The target is a carrier domain-containing protein from Desulfovibrio.

Target sequence (possibly one domain of the protein): MRYDEISLKVREIVAHLFERDAATLSDDTLLMQDLPCESIDLLEVGVQLGATFHIFVDEERAFLRSLRYQLASAPDAAAFLREHYGHLDEARRQQLAAYYTDADGMALQSPLTLGDIAHWVEQALAATRQDA

Starting minibinder sequence: SHLVFKDAAQRAEFEYILDRFLHRVRQIVRWVRKNGNVERGLRILRYLFKEFVDQVEDLLRRR

The predicted pose of the binder on its target:
Amino acid sequence: MRYDEISLKVREIVAHLFERDAATLSDDTLLMQDLPCESIDLLEVGVQLGATFHIFVDEERAFLRSLRYQLASAPDAAAFLREHYGHLDEARRQQLAAYYTDADGMALQSPLTLGDIAHWVEQALAATRQDA
Amino acid sequence: SHLVFKDAAQRAEFEYILDRFLHRVRQIVRWVRKNGNVERGLRILRYLFKEFVDQVEDLLRRR
Repeated sequence: MRYDEISLKVREIVAHLFERDAATLSDDTLLMQDLPCESIDLLEVGVQLGATFHIFVDEERAFLRSLRYQLASAPDAAAFLREHYGHLDEARRQQLAAYYTDADGMALQSPLTLGDIAHWVEQALAATRQDA
Repeated sequence: SHLVFKDAAQRAEFEYILDRFLHRVRQIVRWVRKNGNVERGLRILRYLFKEFVDQVEDLLRRR
């Protein structure tokens, strides 16, 4: 499945859940700030992704869950992101590392975007095809 | 019920699947009690049950 088809389906899932027009959403849409998404909403997105794409959704990686704590515990943030978040390109991984490295302990909102989810889904589908 | 696993790794994987499922169920129940929206809670639970059953069936097929 092509990335643009995956991205469209991800936008349609979220648009339906939040009663929005999918045309107003993009890969840059911030789930926690722009919708805004609550934890129950993100859980429902995860189940809908699994149903739509017929995959097991690893919410830790797909939704950047606990990424702040993972990076705080990693001696080399860049190496950790390359190993565990390879579905994201280098520019995005650098952006995430900078975002969480500069955190001072105040409540930070998750920087999760629809594009992050779509890239995770693309990687998950490619792995499923490889096993077929 | 099949509680006998072929090895410790298969058992650990089952415990992970089960713990994840139960954690999500608890999250939904807490949310429903606070918000009163039983219909949404049930919709999500139906998908979670199907996912759980599919994961366990897949695990057992790899025996």

All structures and binding changes here come from computer prediction, not from measurement.

The first mutant changes W to Y at position 31, in the binder's first helix, and is a better predicted binder. Both rings rest against the target's I40, so the aromatic contact survives with a smaller side chain. Elsewhere, binder H23 gains a hydrogen bond to target R65, and binder R40 also settles against I40. The benefit may come partly from these adjustments. This mutant becomes the incumbent, the best design so far and the basis for further changes.

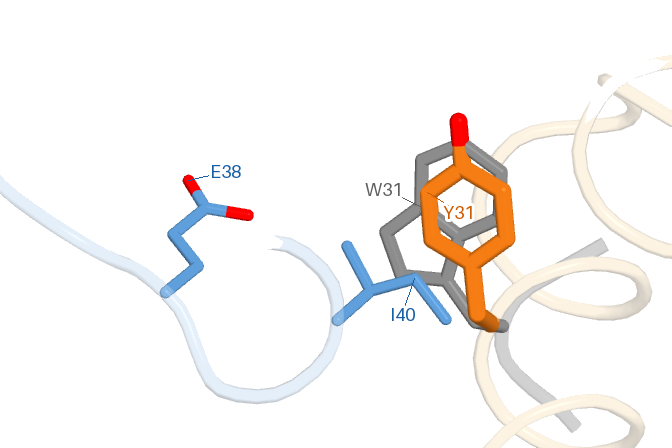
W to Y at position 31 beside target E38 and I40, with the old side chain in gray, the new one in orange and target residues in blue. Each close-up shows one of several predicted models, with close polar atoms joined by dashes; the text goes by what most predictions agree on, which may be fewer bonds.

Changing R to Q at position 20, also in the first helix, is expected to help. R20 hydrogen-bonds to the backbone of target V57, whereas the shorter, neutral Q20 bonds to the backbone of E59. Binder R24 takes up the V57 bond and lies against E59, and binder Y16 gains a hydrogen bond to target D58, although H23 loses its bond to R65. Glutamine seems to let its neighbors engage this acidic stretch more fully. Q20 is carried forward.

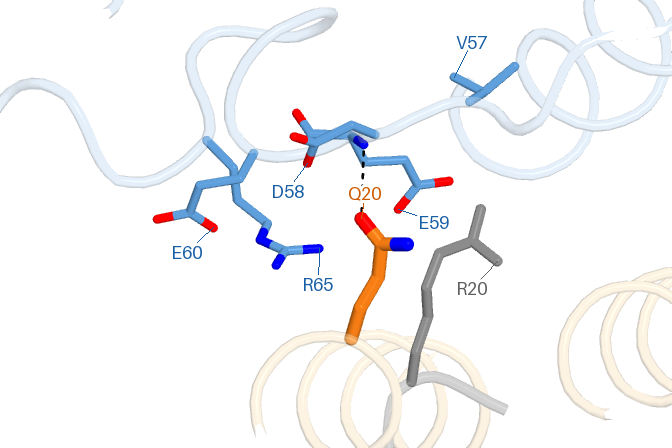
R to Q at position 20, with target V57, D58, E59, E60 and R65.

Next comes L to T at position 48, in the second helix, which gives a better predicted binder. L48 sits against target V47, while the smaller T48 only grazes V47 and L43. Binder Y16, I17 and Q20 all gain contact with target F56, though R24 gives up its new contacts and Q27 loses a hydrogen bond to target S39. Removing bulk may let the first helix settle onto the F56 ring. The incumbent now includes T48.

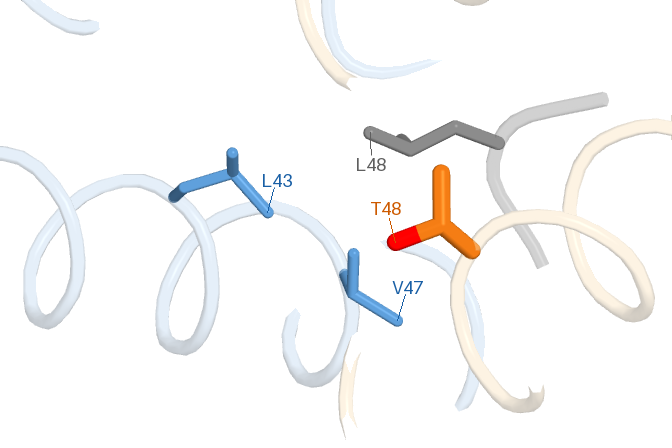
L to T at position 48, with target L43 and V47.

A change of Y to V at position 31 is expected to hurt badly. Y31 covers target I40, but with V31 the binder cannot be placed reliably on the target. Valine is hydrophobic, yet probably too short to do the ring's job. The incumbent keeps Y31.

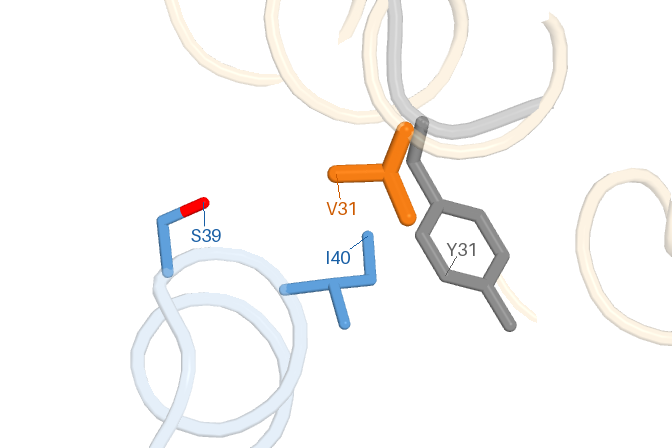
Y to V at position 31, overlaid on the incumbent's pose, with target S39 and I40.

With Q to E at position 55, in the second helix, the mutant is a much poorer predicted binder. Both side chains touch target F56, but only Q55 hydrogen-bonds to the backbone of target I55. Glutamate has nearly the same shape but no amide group to donate a hydrogen bond, and it brings negative charge to an acidic target. Binder I28 also loses target L43, and a new contact between binder Y47 and target V47 does not make up the difference.

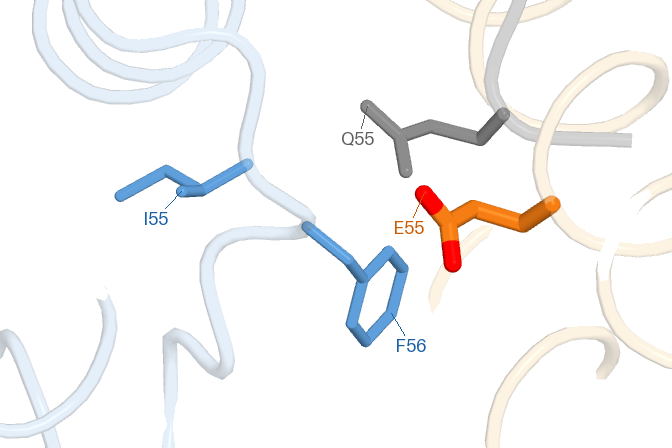
Q to E at position 55, with target I55 and F56.

The change of R to H at position 43, in the second helix, is expected to hurt considerably, and the binding arrangement becomes uncertain. In the incumbent, R43 only brushes target E44, so direct contact hardly explains so large a loss. The two form a salt bridge in the starting design, however, and the shorter, mostly neutral histidine may give up a useful electrostatic attraction.

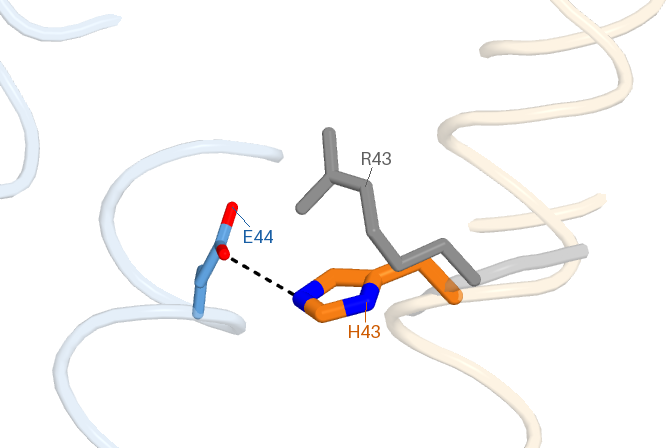
R to H at position 43, with target E44.

One helical turn away, R to Q at position 40 makes a far poorer predicted binder, with no dependable placement. R40 lies along target I40 and forms salt bridges with D41 and E44. Glutamine can still hydrogen-bond, but it lacks the charge and reach that probably anchor this part of the binder. R40 stays.

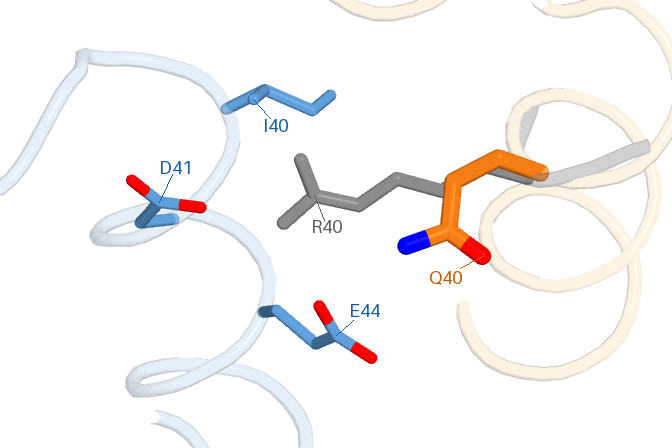
R to Q at position 40, overlaid on the incumbent's pose, with target I40, D41 and E44.

Three changes arrive together: I to V at position 17, R to A at position 40 and E to L at position 51. The combination is expected to hurt severely and yields no trustworthy complex. In the incumbent, I17 touches target F56, R40 pairs with target D41 and E44, and E51 lies against target G50. Given the glutamine result, losing R40 could be enough, so little can be concluded about V17 or L51.

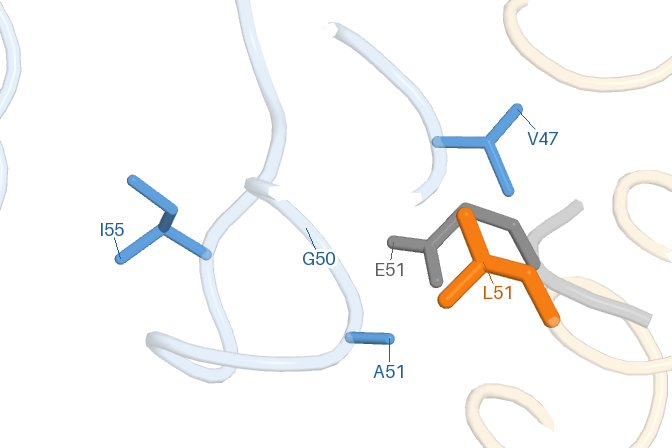
E to L at position 51, with target V47, G50, A51 and I55.

The mutant with Y to I at position 31 is a much poorer predicted binder. The tyrosine's contact with target I40 is given up, and the binder's position is again unresolved. Isoleucine is larger than valine but also branches next to the backbone, which is less favorable in a helix. Since tryptophan and tyrosine both serve here, a broad ring seems to matter more than hydrophobicity alone.

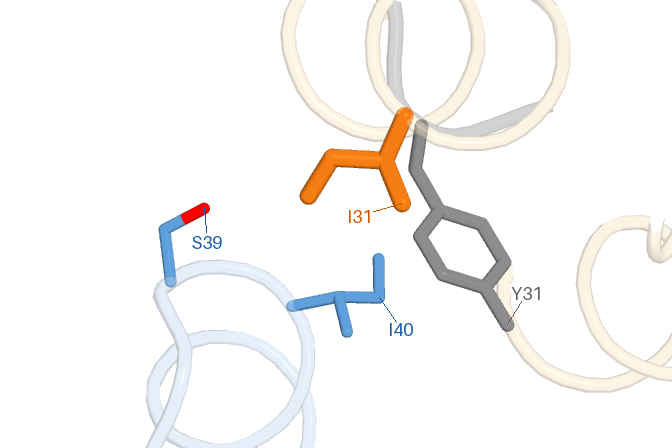
Y to I at position 31, overlaid on the incumbent's pose, with target S39 and I40.

Combining Q to D at position 20, I to Y at position 28 and E to P at position 51 is expected to hurt greatly. No reliable complex emerges, and each change offers a possible reason. Q20 bonds to the backbone of target V57 and E59, where aspartate would put negative charge beside acids. Tyrosine may be too bulky for the place I28 fills against target L43. Proline, replacing the E51 that touches target G50, tends to break helices. Their separate effects are unknown.

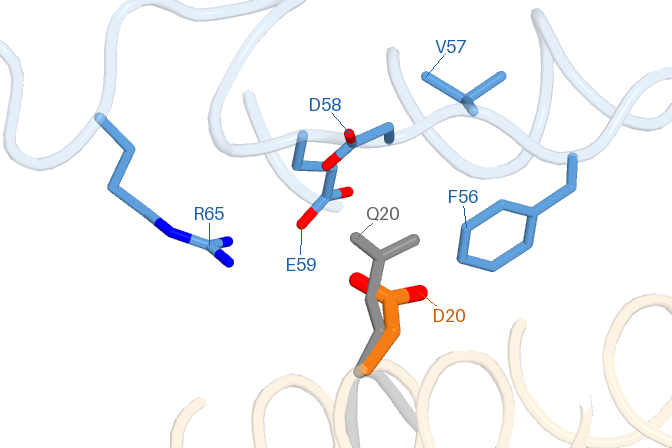
Q to D at position 20, overlaid on the incumbent's pose, with target F56, V57, D58, E59 and R65.

The next mutant alters the first helix, with Y to K at position 16, Q to R at position 20 and R to K at position 24, and is a poorer predicted binder. Y16 and Q20 engage the target from F56 to E59, but neither K16 nor R20 holds a lasting contact. K24 keeps target L43 without the salt bridge R24 makes to E59. The binder shifts, gaining second-helix contacts with target L43, V47 and A51 while losing the I17 contact and the Q55 hydrogen bond. Adding positive charge near an acidic patch is apparently not enough by itself.

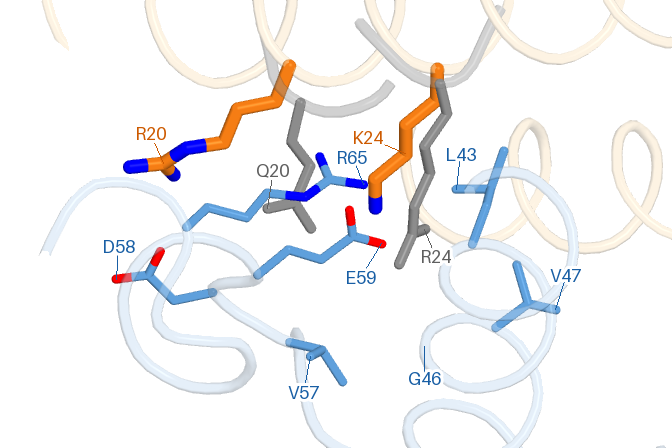
R to K at position 24 and Q to R at position 20, with target L43, V47, V57, D58, E59 and R65.

Swapping I to L at position 28, in the first helix, is expected to hurt a great deal. Both isomers touch target L43, so the local contact does not explain the loss. Farther away, binder I17 leaves target F56 and Q55 loses its backbone hydrogen bond, while Y47 gains target V47. The different branching may subtly alter how the helices sit. I28 remains.

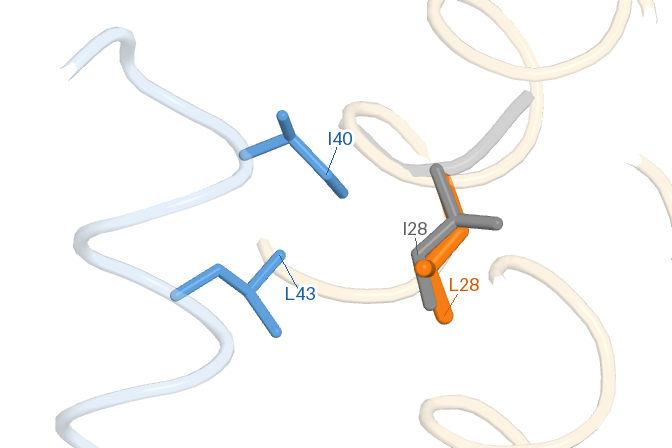
I to L at position 28, with target I40 and L43.

Together, Q to G at position 20, Y to F at position 31 and R to L at position 43 produce a far poorer predicted binder whose placement is unclear. Glycine removes the side chain that bonds to target V57 and E59, and it can loosen a helix. Leucine removes the positive charge near target E44. Phenylalanine keeps a ring that could cover target I40, but in this company it cannot show whether the tyrosine's hydroxyl matters.

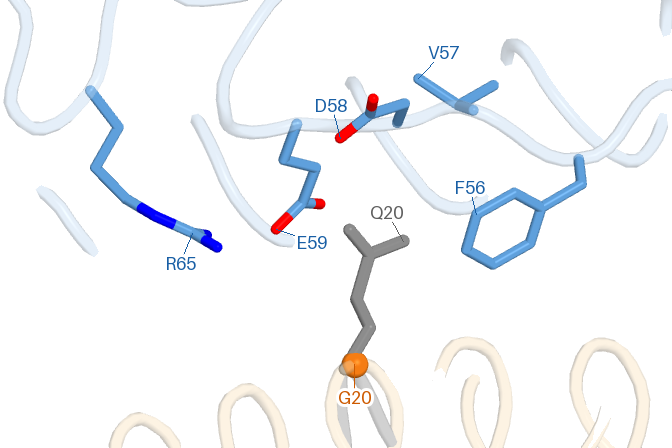
Q to G at position 20, overlaid on the incumbent's pose, with target F56, V57, D58, E59 and R65.

On its own, I to E at position 17 is expected to hurt substantially. I17 leans on target F56, whereas E17 finds no stable partner. Binder Y16 and Q20 lose F56 too, and Q20 loses its bond to the V57 backbone. New hydrogen bonds from Q20 to target R65 and from R24 to V57 do not compensate. A charged side chain probably disrupts the nonpolar cover around F56.

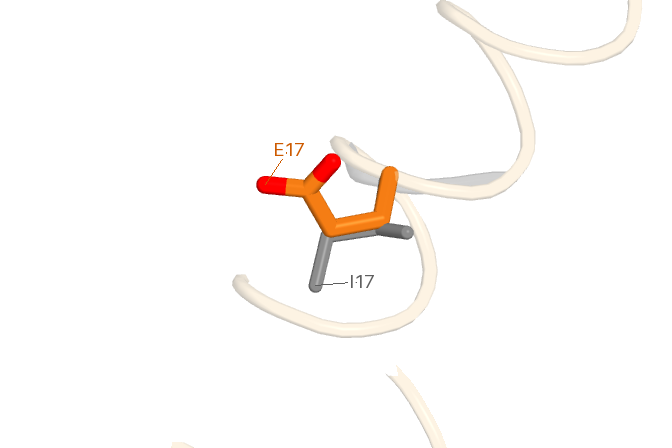
I to E at position 17, with the incumbent laid onto the mutant's pose and no target residue near enough to draw.

Another first-helix mutant combines H to R at position 23, R to K at position 24 and Q to V at position 27, and is a better predicted binder. H23 scarcely reaches target R65, while R23 forms a salt bridge with target E60 and lies against R65 despite their like charges. K24 rests on target L43 and E59 without the former salt bridge. V27 keeps the L43 contact of Q27, with a nonpolar side chain, and adds target S39.

The binder shifts as well: Y16, I17 and Q20 leave target F56, Y16 and Q20 meet E60, and Q20 hydrogen-bonds to it. Engaging E60 plausibly contributes, but no single change can be credited, and K24 has also appeared in a poorer mutant. All three changes enter the incumbent.

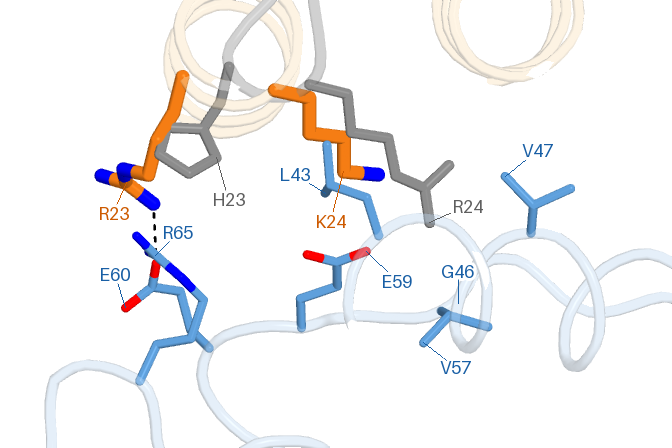
R to K at position 24 and H to R at position 23, with target L43, V47, V57, E59, E60 and R65.

At the binder's C-terminus, R to P at position 63 is expected to make little difference. Neither residue stays in contact with the target, and a proline past the end of the helix has little structure to disturb. Binder Y47 gains a contact with target A51 to no clear benefit, and the incumbent stands.

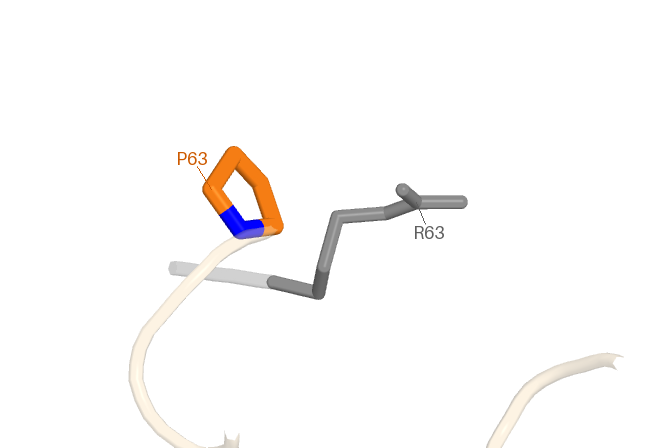
R to P at position 63, with no target residue near enough to draw.

A mutant with K to R at position 24, I to S at position 28 and E to M at position 51 is a poorer predicted binder. R24 restores the salt bridge to target E59 and bonds to the V57 backbone, but binder R23 loses its bridge to E60. The small, polar S28 only skims target I40 and L43, where I28 sits firmly against L43. M51 largely loses the contact E51 now makes with target F56. These losses appear to outweigh the gains, though blame cannot be divided among the changes.

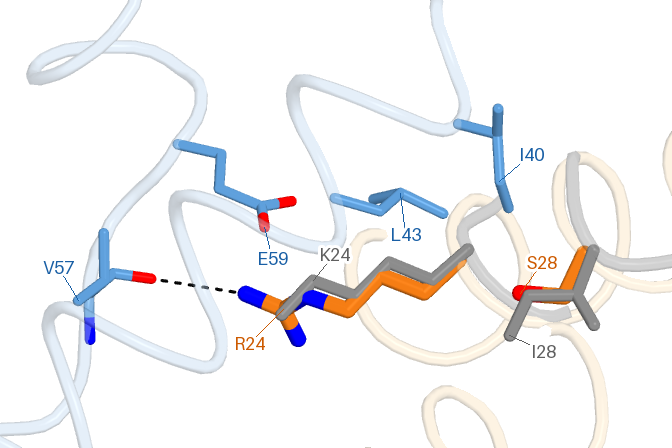
K to R at position 24 and I to S at position 28, with target I40, L43, V57 and E59.

Changing R to G at position 40 is expected to hurt sharply and leaves the complex poorly defined. Glycine can neither cover target I40 nor pair with D41 and E44, and it may weaken the second helix. Arginine appears just as important after the binder's shift as before it.

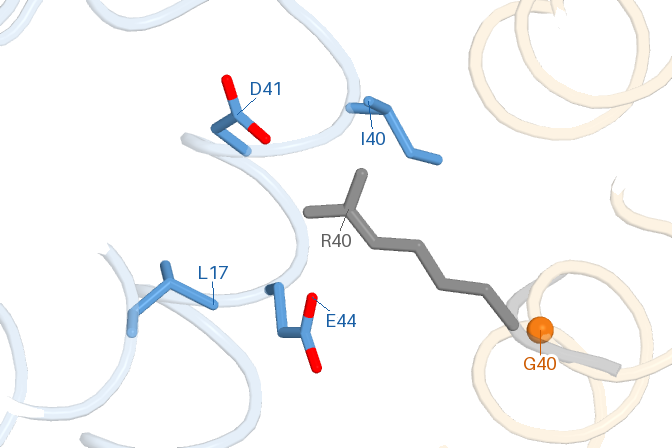
R to G at position 40, overlaid on the incumbent's pose, with target L17, I40, D41 and E44.

The best design overall is the incumbent carrying Q20, R23, K24, V27, Y31 and T48. It is a far better predicted binder than the starting design, and its interface is modelled with confidence.

Final sequence: SHLVFKDAAQRAEFEYILDQFLRKVRVIVRYVRKNGNVERGLRILRYTFKEFVDQVEDLLRRR

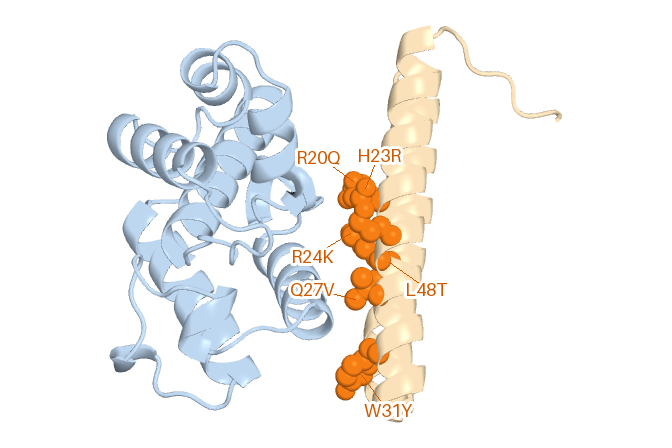
The final complex, with the target in pale blue, the binder in pale orange and side chains that differ from the start as orange spheres.

Against this target, the predictions favor nonpolar cover for I40, L43 and V47, with positive charge beside it for D41 and E44. On the binder, that means an aromatic ring at position 31, preferably tyrosine, and isoleucine at 28, accompanied by V27, I44 and Y47. The smaller threonine is preferred to leucine at 48. Arginine at 40 is the best-supported requirement, since every mutant lacking it fares far worse, and arginine at 43 is also favored near E44.

The target's acidic stretch from D58 to E60 is best met by well-placed polar groups. Binder Y16 hydrogen-bonds to D58, Q20 and R23 engage E60, and K24 lies across E59 and L43, although R23, K24 and V27 are supported only as a set. Target F56 ends up against binder E51, D54, Q55 and D58, with the neutral amide preferred at 55.

The predictions argue against valine or isoleucine at binder position 31, leucine at 28, glutamate at 17 or 55, and loss of the arginines at 40 and 43. They also suggest judging each change across the whole interface, because even a conservative swap can keep its own contact while undoing others.